# Nanobody mutations against a nitrite reductase subunit

The target is the small subunit of a bacterial assimilatory nitrite reductase [NAD(P)H].

Target sequence: MSKALRSKTRLFRVAKVDEIKPGHRKVVNIEGREVAVVNLNGRFYAMDNRCPHAGFPLTYAPIYKGMIICPNHGWMFSAETGECKTNPSCRLKTYKVLTNGKYIKVEL

Starting nanobody, numbered sequentially along the chain: QVQLVESGGGSVQAGGSLRLSCAASGNTRNGLIMGWFRQGPGKEREGVASIVISHGVAYYTDSVKGRFTISQDNAKNTIYLQMNSLKPEDTAMYFCAGVFIEDDSDDPDGIRRYWGRGTQVTVSS

The two are predicted to dock like this:
Amino acid sequence: MSKALRSKTRLFRVAKVDEIKPGHRKVVNIEGREVAVVNLNGRFYAMDNRCPHAGFPLTYAPIYKGMIICPNHGWMFSAETGECKTNPSCRLKTYKVLTNGKYIKVEL
Amino acid sequence: QVQLVESGGGSVQAGGSLRLSCAASGNTRNGLIMGWFRQGPGKEREGVASIVISHGVAYYTDSVKGRFTISQDNAKNTIYLQMNSLKPEDTAMYFCAGVFIEDDSDDPDGIRRYWGRGTQVTVSS
């Protein structure tokens, strides 16, 4: 609840919780950014929908054991942290997800 | 565990066509992605086209869109790259690559990436 310093973030409602089934995703446009929202075993994760390596869309990228796999080079990114296991100098931007049990919101 | 073998490379004049094949063998049941990369003289290896096996959805680098088509034959565990309207700048060693889930693996990643040995494509002016 407390806001310690000058944080400038906004919350965007992107979907209802039941709109994204486990193992599925929704791609939304938030102020010109494509954001993928993924349901992994009842937990929601949000990330840029473009691979940081070559800009390929991740819309149909396979996800396995919490890793999103870019179709271009097979680079693997943690859905939770965005860390690239294939090349540690490359990172997929992730966003904080909040839910009240009915709606999913992404913090930008 | 998986072996990728390319074929179909060769020499062709500008404006011509070639079709590359990549056959996957071994433990191939859980393929996630297959695709083509290329490396031209003095250049770094770059992605050309890829296909998500489960959906059949293809991705292309901008320089080949409209000229190259990737496709798959699930029964043969093979992908193809149809290359039309070839240009001298398409000259490169073309590599097949694939990402597969290891069967019965306890490996925390459970995912392996494989490369073929490459097939040369040379496009003359």

All structures and outcomes here are computed rather than measured, so real binding may differ.

## The CDRs facing target Y64, P71 and H73

Round 1. What does S50L+R113Y do to the nanobody? S50 in CDR2 hydrogen-bonds to the backbone of target P71, while R113 in CDR3 rests against target H73 and bonds to its backbone.

Prediction: Predicted affinity decreases sharply, and the starting design remains the current lead. No reliable complex emerges, perhaps because both polar anchors are disturbed.

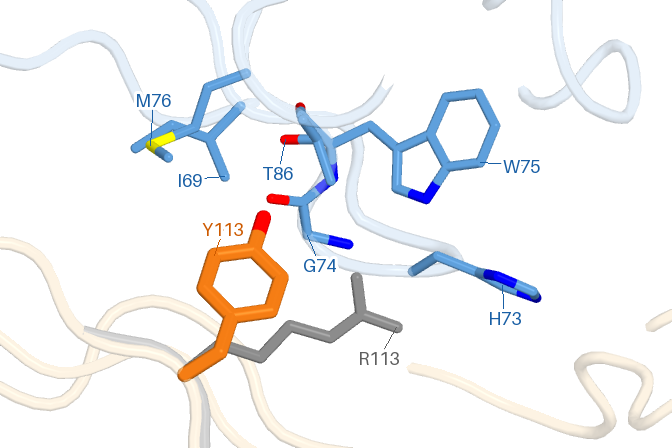
R113Y overlaid on the earlier pose, with the old side chain gray, the new one orange, and target residues including H73 and M76 blue. Only one of the repeated predictions is pictured each time, with dashes for its possible hydrogen bonds; some don't hold up in repeat predictions, and the text doesn't count them.

Round 2. How does H55R+I101G+S105G+I111V fare? H55 in CDR2 touches target Y60. In CDR3, I101 meets target Y64, S105 has no lasting contact, and I111 lies against target Y64, I69 and M76.

Prediction: The set is predicted to improve binding and becomes the current lead. R55 keeps target Y60, G101 only grazes target Y64, and G105 stays free. V111 contacts target Y64, M67 and M76, and its backbone bonds to target K85. Binder N30 and L32 now reach target Y64, and binder V99 reaches target I69, suggesting that smaller CDR3 side chains let neighbors settle closer.

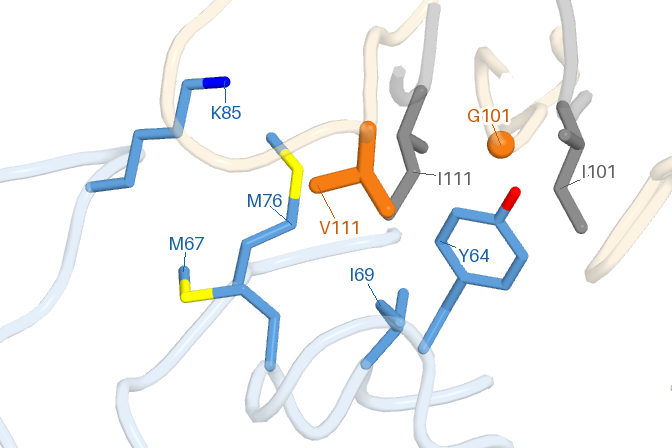
I111V and I101G with target Y64, M67, I69, M76 and K85.

Round 3. What follows from I33L+V52N+Y59W+V111L? I33 in CDR1 touches target P62, I69 and P71. In CDR2, V52 meets target P62 and P71, and Y59 meets target F56 and P71. V111 sits against target Y64, M67 and M76.

Prediction: This variant is inferior by the score. L111 adds target I69 and N52 bonds to the backbone of target Y60, but L33 loses target I69, and N52 and W59 both lose target P71. Poorer coverage of that proline may outweigh the gains.

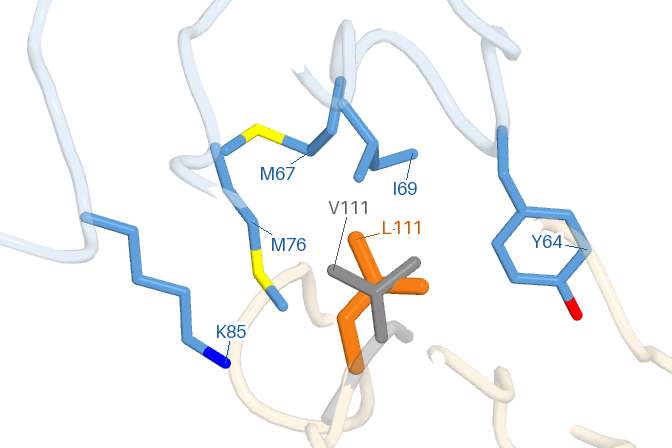
V111L among target Y64, M67, I69 and M76.

Round 4. What about N30S+G101N+D107Y+G110R? N30 in CDR1 leans on target Y64. In CDR3, D107 forms a salt bridge with target K85, G101 brushes target Y64, and G110 brushes target Y64 and K65.

Prediction: These mutations are predicted to impair binding severely. No dependable pose is found. Removing an acid and adding an arginine near target lysines may be electrostatically unfavorable.

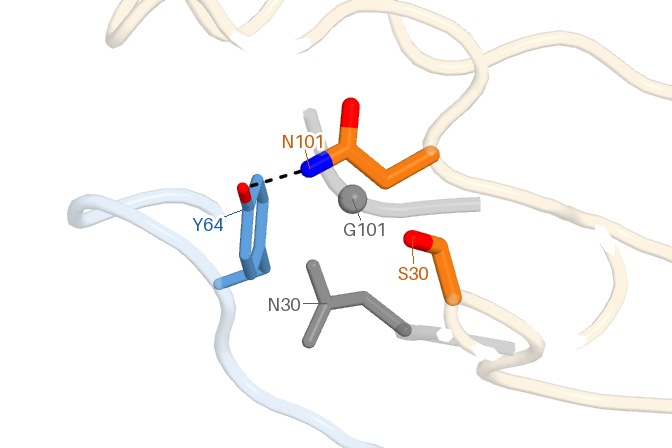
G101N and N30S beside target Y64.

Round 5. What is the effect of G31T+R113Q? G31 in CDR1 has no stable partner, and R113 hydrogen-bonds to the backbone of target H73.

Prediction: Predicted affinity increases, and both mutations join the current lead. Q113 keeps the bond, which evidently needs no charge, T31 makes no lasting contact, and binder V99 gains target G74. These small changes do not clearly explain the gain.

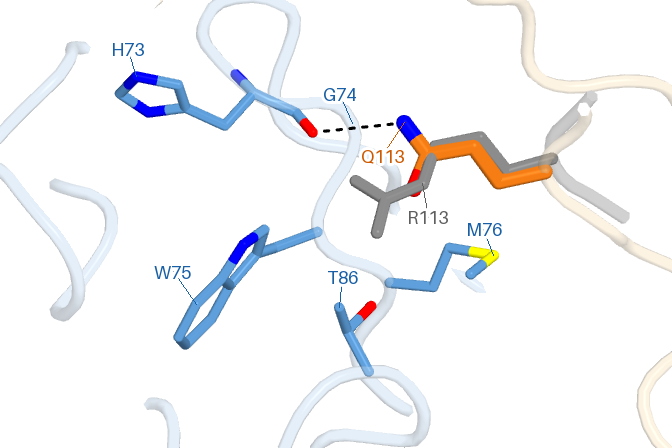
R113Q near target H73, G74 and W75.

## Around target K85 and the hydrophobic patch

Round 6. How does Y59P+D109P compare with the current lead? Y59 lies against target F56 and P71, while D109 in CDR3 touches target K85 and forms a salt bridge with it.

Prediction: It is far inferior by the score, with no trustworthy pose. The prolines remove an aromatic ring and a charge, and may also distort the backbone.

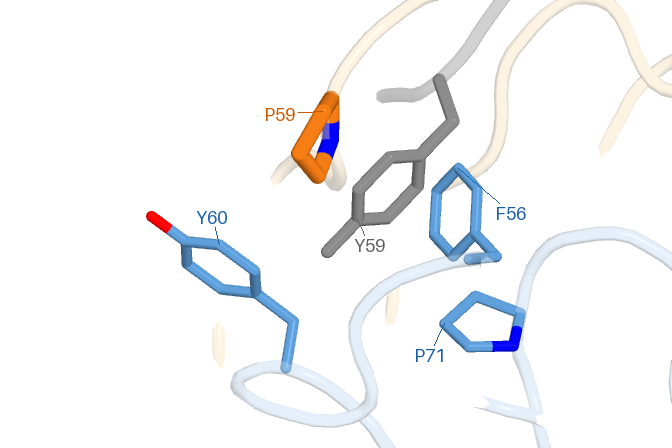
Y59P with target F56, Y60 and P71.

Round 7. What comes of R29F+E102P+D109S+V111I? R29 in CDR1 has no regular contact. In CDR3, the E102 backbone bonds to target K65, D109 pairs with target K85, and V111 touches target Y64, M67 and M76.

Prediction: Predicted affinity decreases greatly. F29 stays free, P102 shifts to target Y64, I111 keeps the valine's contacts, and S109 hardly reaches target K85. The lost salt bridge or a reshaped CDR3 could be responsible.

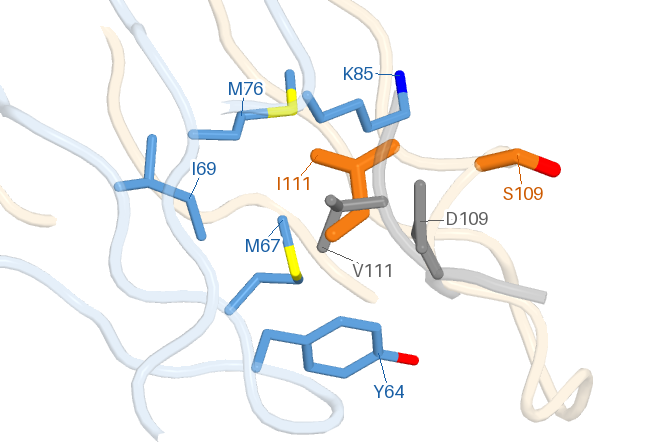
V111I and D109S with target Y64, M67, M76 and K85.

Round 8. What does V99G+D109S do? V99 in CDR3 covers target I69 and G74, and D109 pairs with target K85.

Prediction: The pair is predicted to impair binding strongly. S109 touches target M67 and hydrogen-bonds to target K85, but G99 has no steady contact. Binder V52 loses target P71, and binder Q113 its bond to target H73, so the valine may help seat the wider interface.

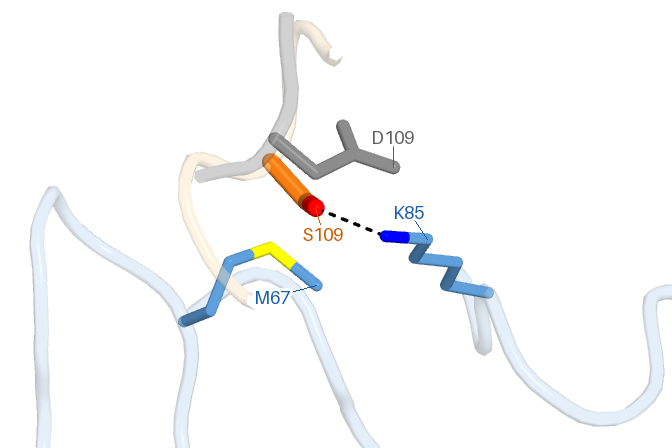
D109S beside target M67 and K85.

Round 9. And G101S+D109G? G101 skims target Y64, while D109 holds its salt bridge to target K85.

Prediction: By the score, the variant is far inferior. G109 loses contact, and S101 presses on target Y64 while binder N30 loses that ring and binder E102 its bond to target K65. Even a small side chain at 101 may displace its neighbors.

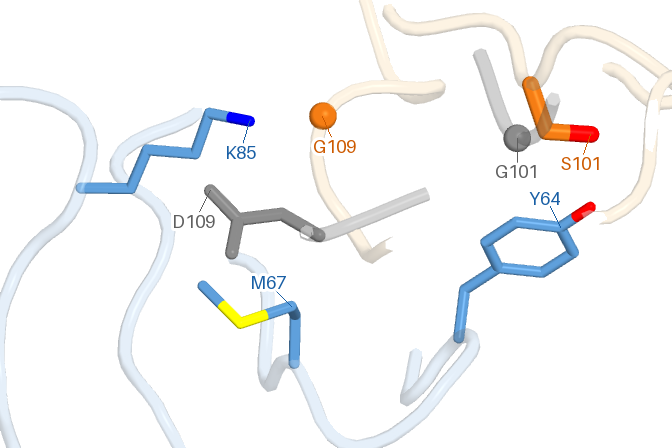
D109G and G101S with target Y64, M67 and K85.

## CDR2 and CDR3 across target Y60 to N72

Round 10. What happens with S50R+R55L? In CDR2, S50 bonds to the backbone of target P71, and R55 rests on target Y60.

Prediction: This design is superior by the score and becomes the current lead. R50 keeps the bond and also lies against target N72, hydrogen-bonding to its backbone and side chain. L55 stays on target Y60. Arginine's reach and leucine's fit to an aromatic ring may both help, even though binder D109 loses its salt bridge and binder V99 leaves target G74.

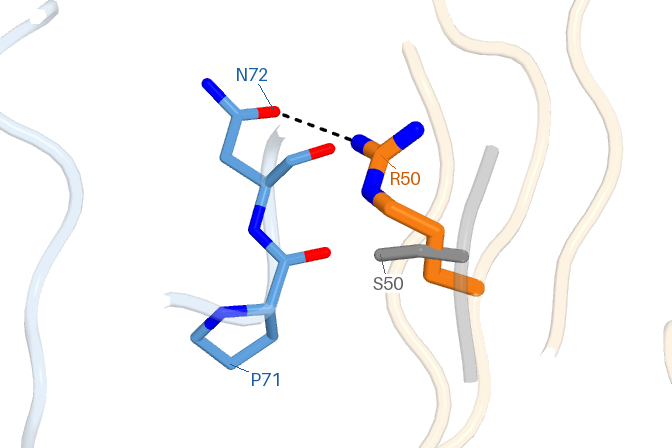
S50R beside target P71 and N72.

Round 11. How does R50S+V111I fare? R50 engages target P71 and N72. V111 now touches target Y64, I69 and M76, with its backbone bonded to target K85.

Prediction: Predicted affinity decreases steeply. S50 loses target N72, while I111 trades target I69 for M67 and drops the backbone bond. Either change could matter, and the return of the binder's D109 salt bridge does not compensate.

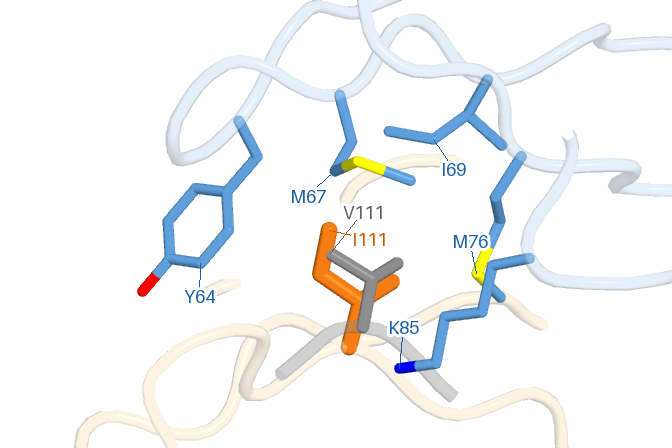
V111I among target Y64, M67, I69, M76 and K85.

Round 12. What results from Y59D+G101V? Y59 contacts target F56 and P71, and G101 lightly touches target Y64.

Prediction: Together they are predicted to impair binding greatly. D59 keeps only target F56. V101 meets target Y64, while binder N30 and L32 lose it. This echoes round 9 and again suggests crowding, although a charge on a nonpolar surface may also hurt.

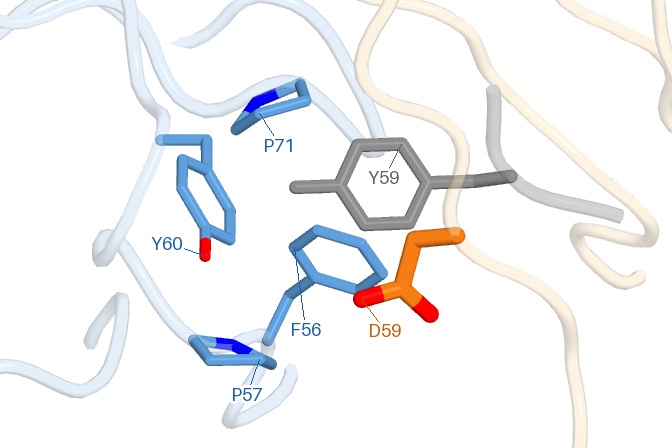
Y59D with target F56, P57, Y60 and P71.

## The surface around target P62 and I69

Round 13. What does I33V+R112L change? I33 spans target P62, I69 and P71, while R112 in CDR3 just reaches target M76.

Prediction: Predicted affinity decreases. V33 loses target I69, though binder L32 picks it up, and L112 only brushes target M76 and K85. Valine may be too short to fill the isoleucine's place.

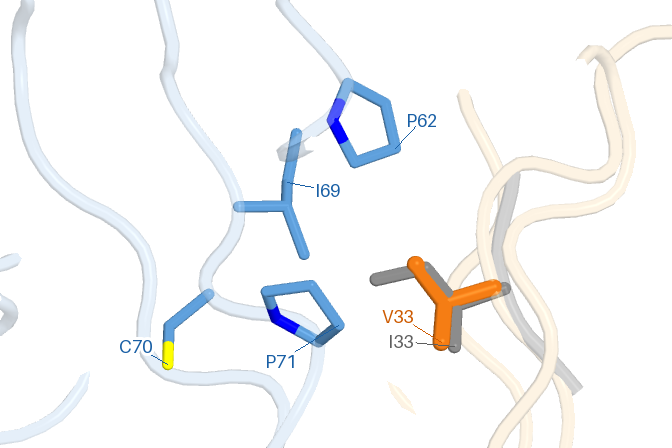
I33V near target P62, I69 and P71.

Round 14. What about R50K+V52D+V99L+G110N? R50 bonds to target P71 and N72, V52 covers target P62 and P71, V99 meets target I69, and G110 grazes target Y64.

Prediction: The combination is far inferior by the score and cannot be placed reliably. Burying an aspartate against prolines is one plausible cause.

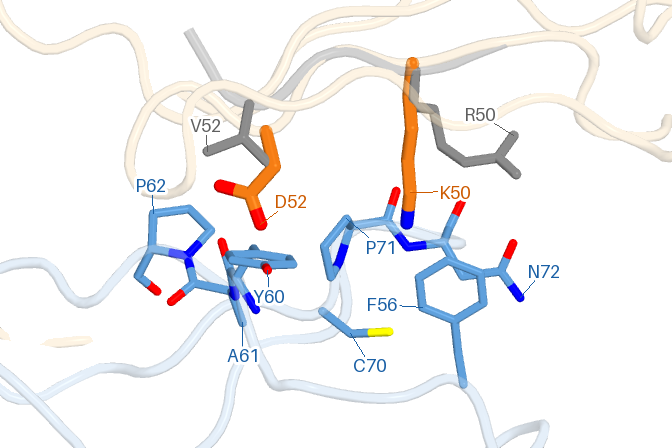
R50K and V52D overlaid on the earlier pose, near target P62, P71 and N72.

Round 15. How does L32I+V99K+P108Y+D109S compare? L32 in CDR1 touches target P62 and Y64, and V99 touches target I69. In CDR3, P108 skims target K65, and D109 now only skims target M67 and K85.

Prediction: The set is predicted to impair binding. I32 adds target I69, K99 moves to target G74, Y108 stays marginal, and S109 loses contact. Binder I33 loses target I69, framework F37 loses target H73, and binder R50 loses its bond to the backbone of target N72. A lysine in this nonpolar patch may unsettle the packing.

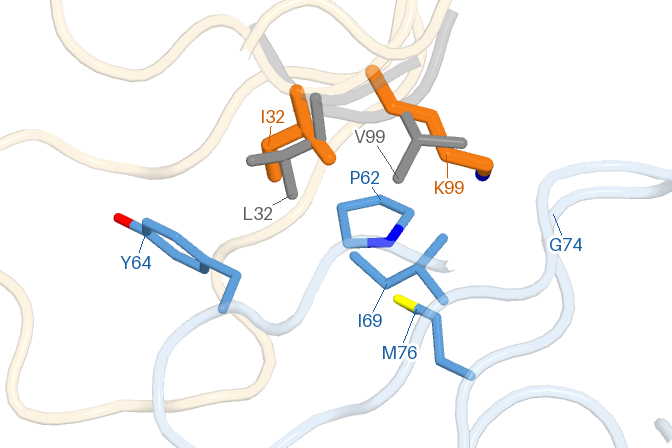
L32I and V99K with target P62, Y64, I69 and G74.

Round 16. What follows from R50K+V57W+V99W+G101Y? R50 bonds to target P71 and N72, V57 in CDR2 touches target Y60, V99 meets target I69, and G101 brushes target Y64.

Prediction: Predicted affinity decreases sharply, and no credible complex forms. Three large rings may not fit, and lysine may not reproduce arginine's hydrogen bonds.

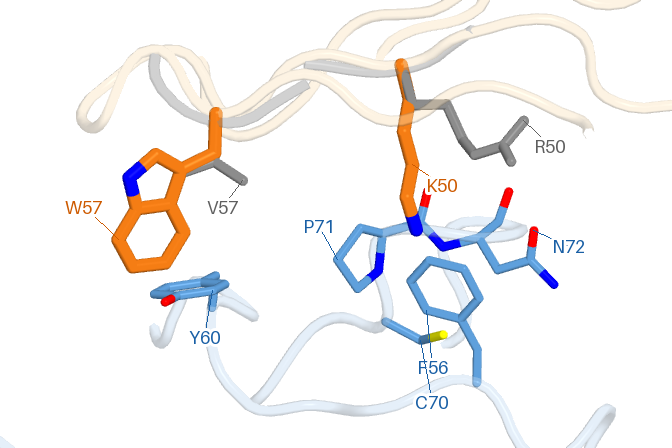
R50K and V57W overlaid on the earlier pose, near target Y60, P71 and N72.

## The whole interface

The best design is the lead from round 10, far superior to the start by the score. It carries G31T+S50R+H55L+I101G+S105G+I111V+R113Q.

Final sequence: QVQLVESGGGSVQAGGSLRLSCAASGNTRNTLIMGWFRQGPGKEREGVARIVISLGVAYYTDSVKGRFTISQDNAKNTIYLQMNSLKPEDTAMYFCAGVFGEDDGDDPDGVRQYWGRGTQVTVSS

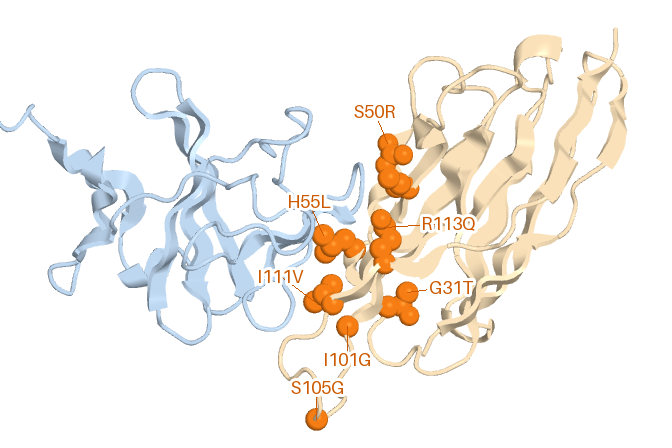
The final complex, with the target pale blue, the binder pale orange, and side chains that differ from the start as orange spheres.

What does this target want from a binder? Mutations always come in groups here, so individual preferences are inferences.

The predictions favor compact aliphatic side chains at binder L32, I33, V52, V99 and V111, covering target P62, Y64, I69, P71 and M76. Around them, binder L55 and V57 meet target Y60, while the rings of binder Y59 and F37 meet target F56 and H73, respectively. The favored polar anchors are binder R50 to target P71 and N72, binder Q113 to the backbone of target H73, binder N30 to target Y64, and the binder V111 backbone to target K85. Glycine at binder position 101 appears to leave room for CDR1 to reach target Y64.

The predictions disfavor binders that add a side chain at 101, enlarge V111, replace I33, R50, Y59 or V99, or put a polar residue at 52. Every variant replacing binder D109 also fares worse, although the best design does without its salt bridge.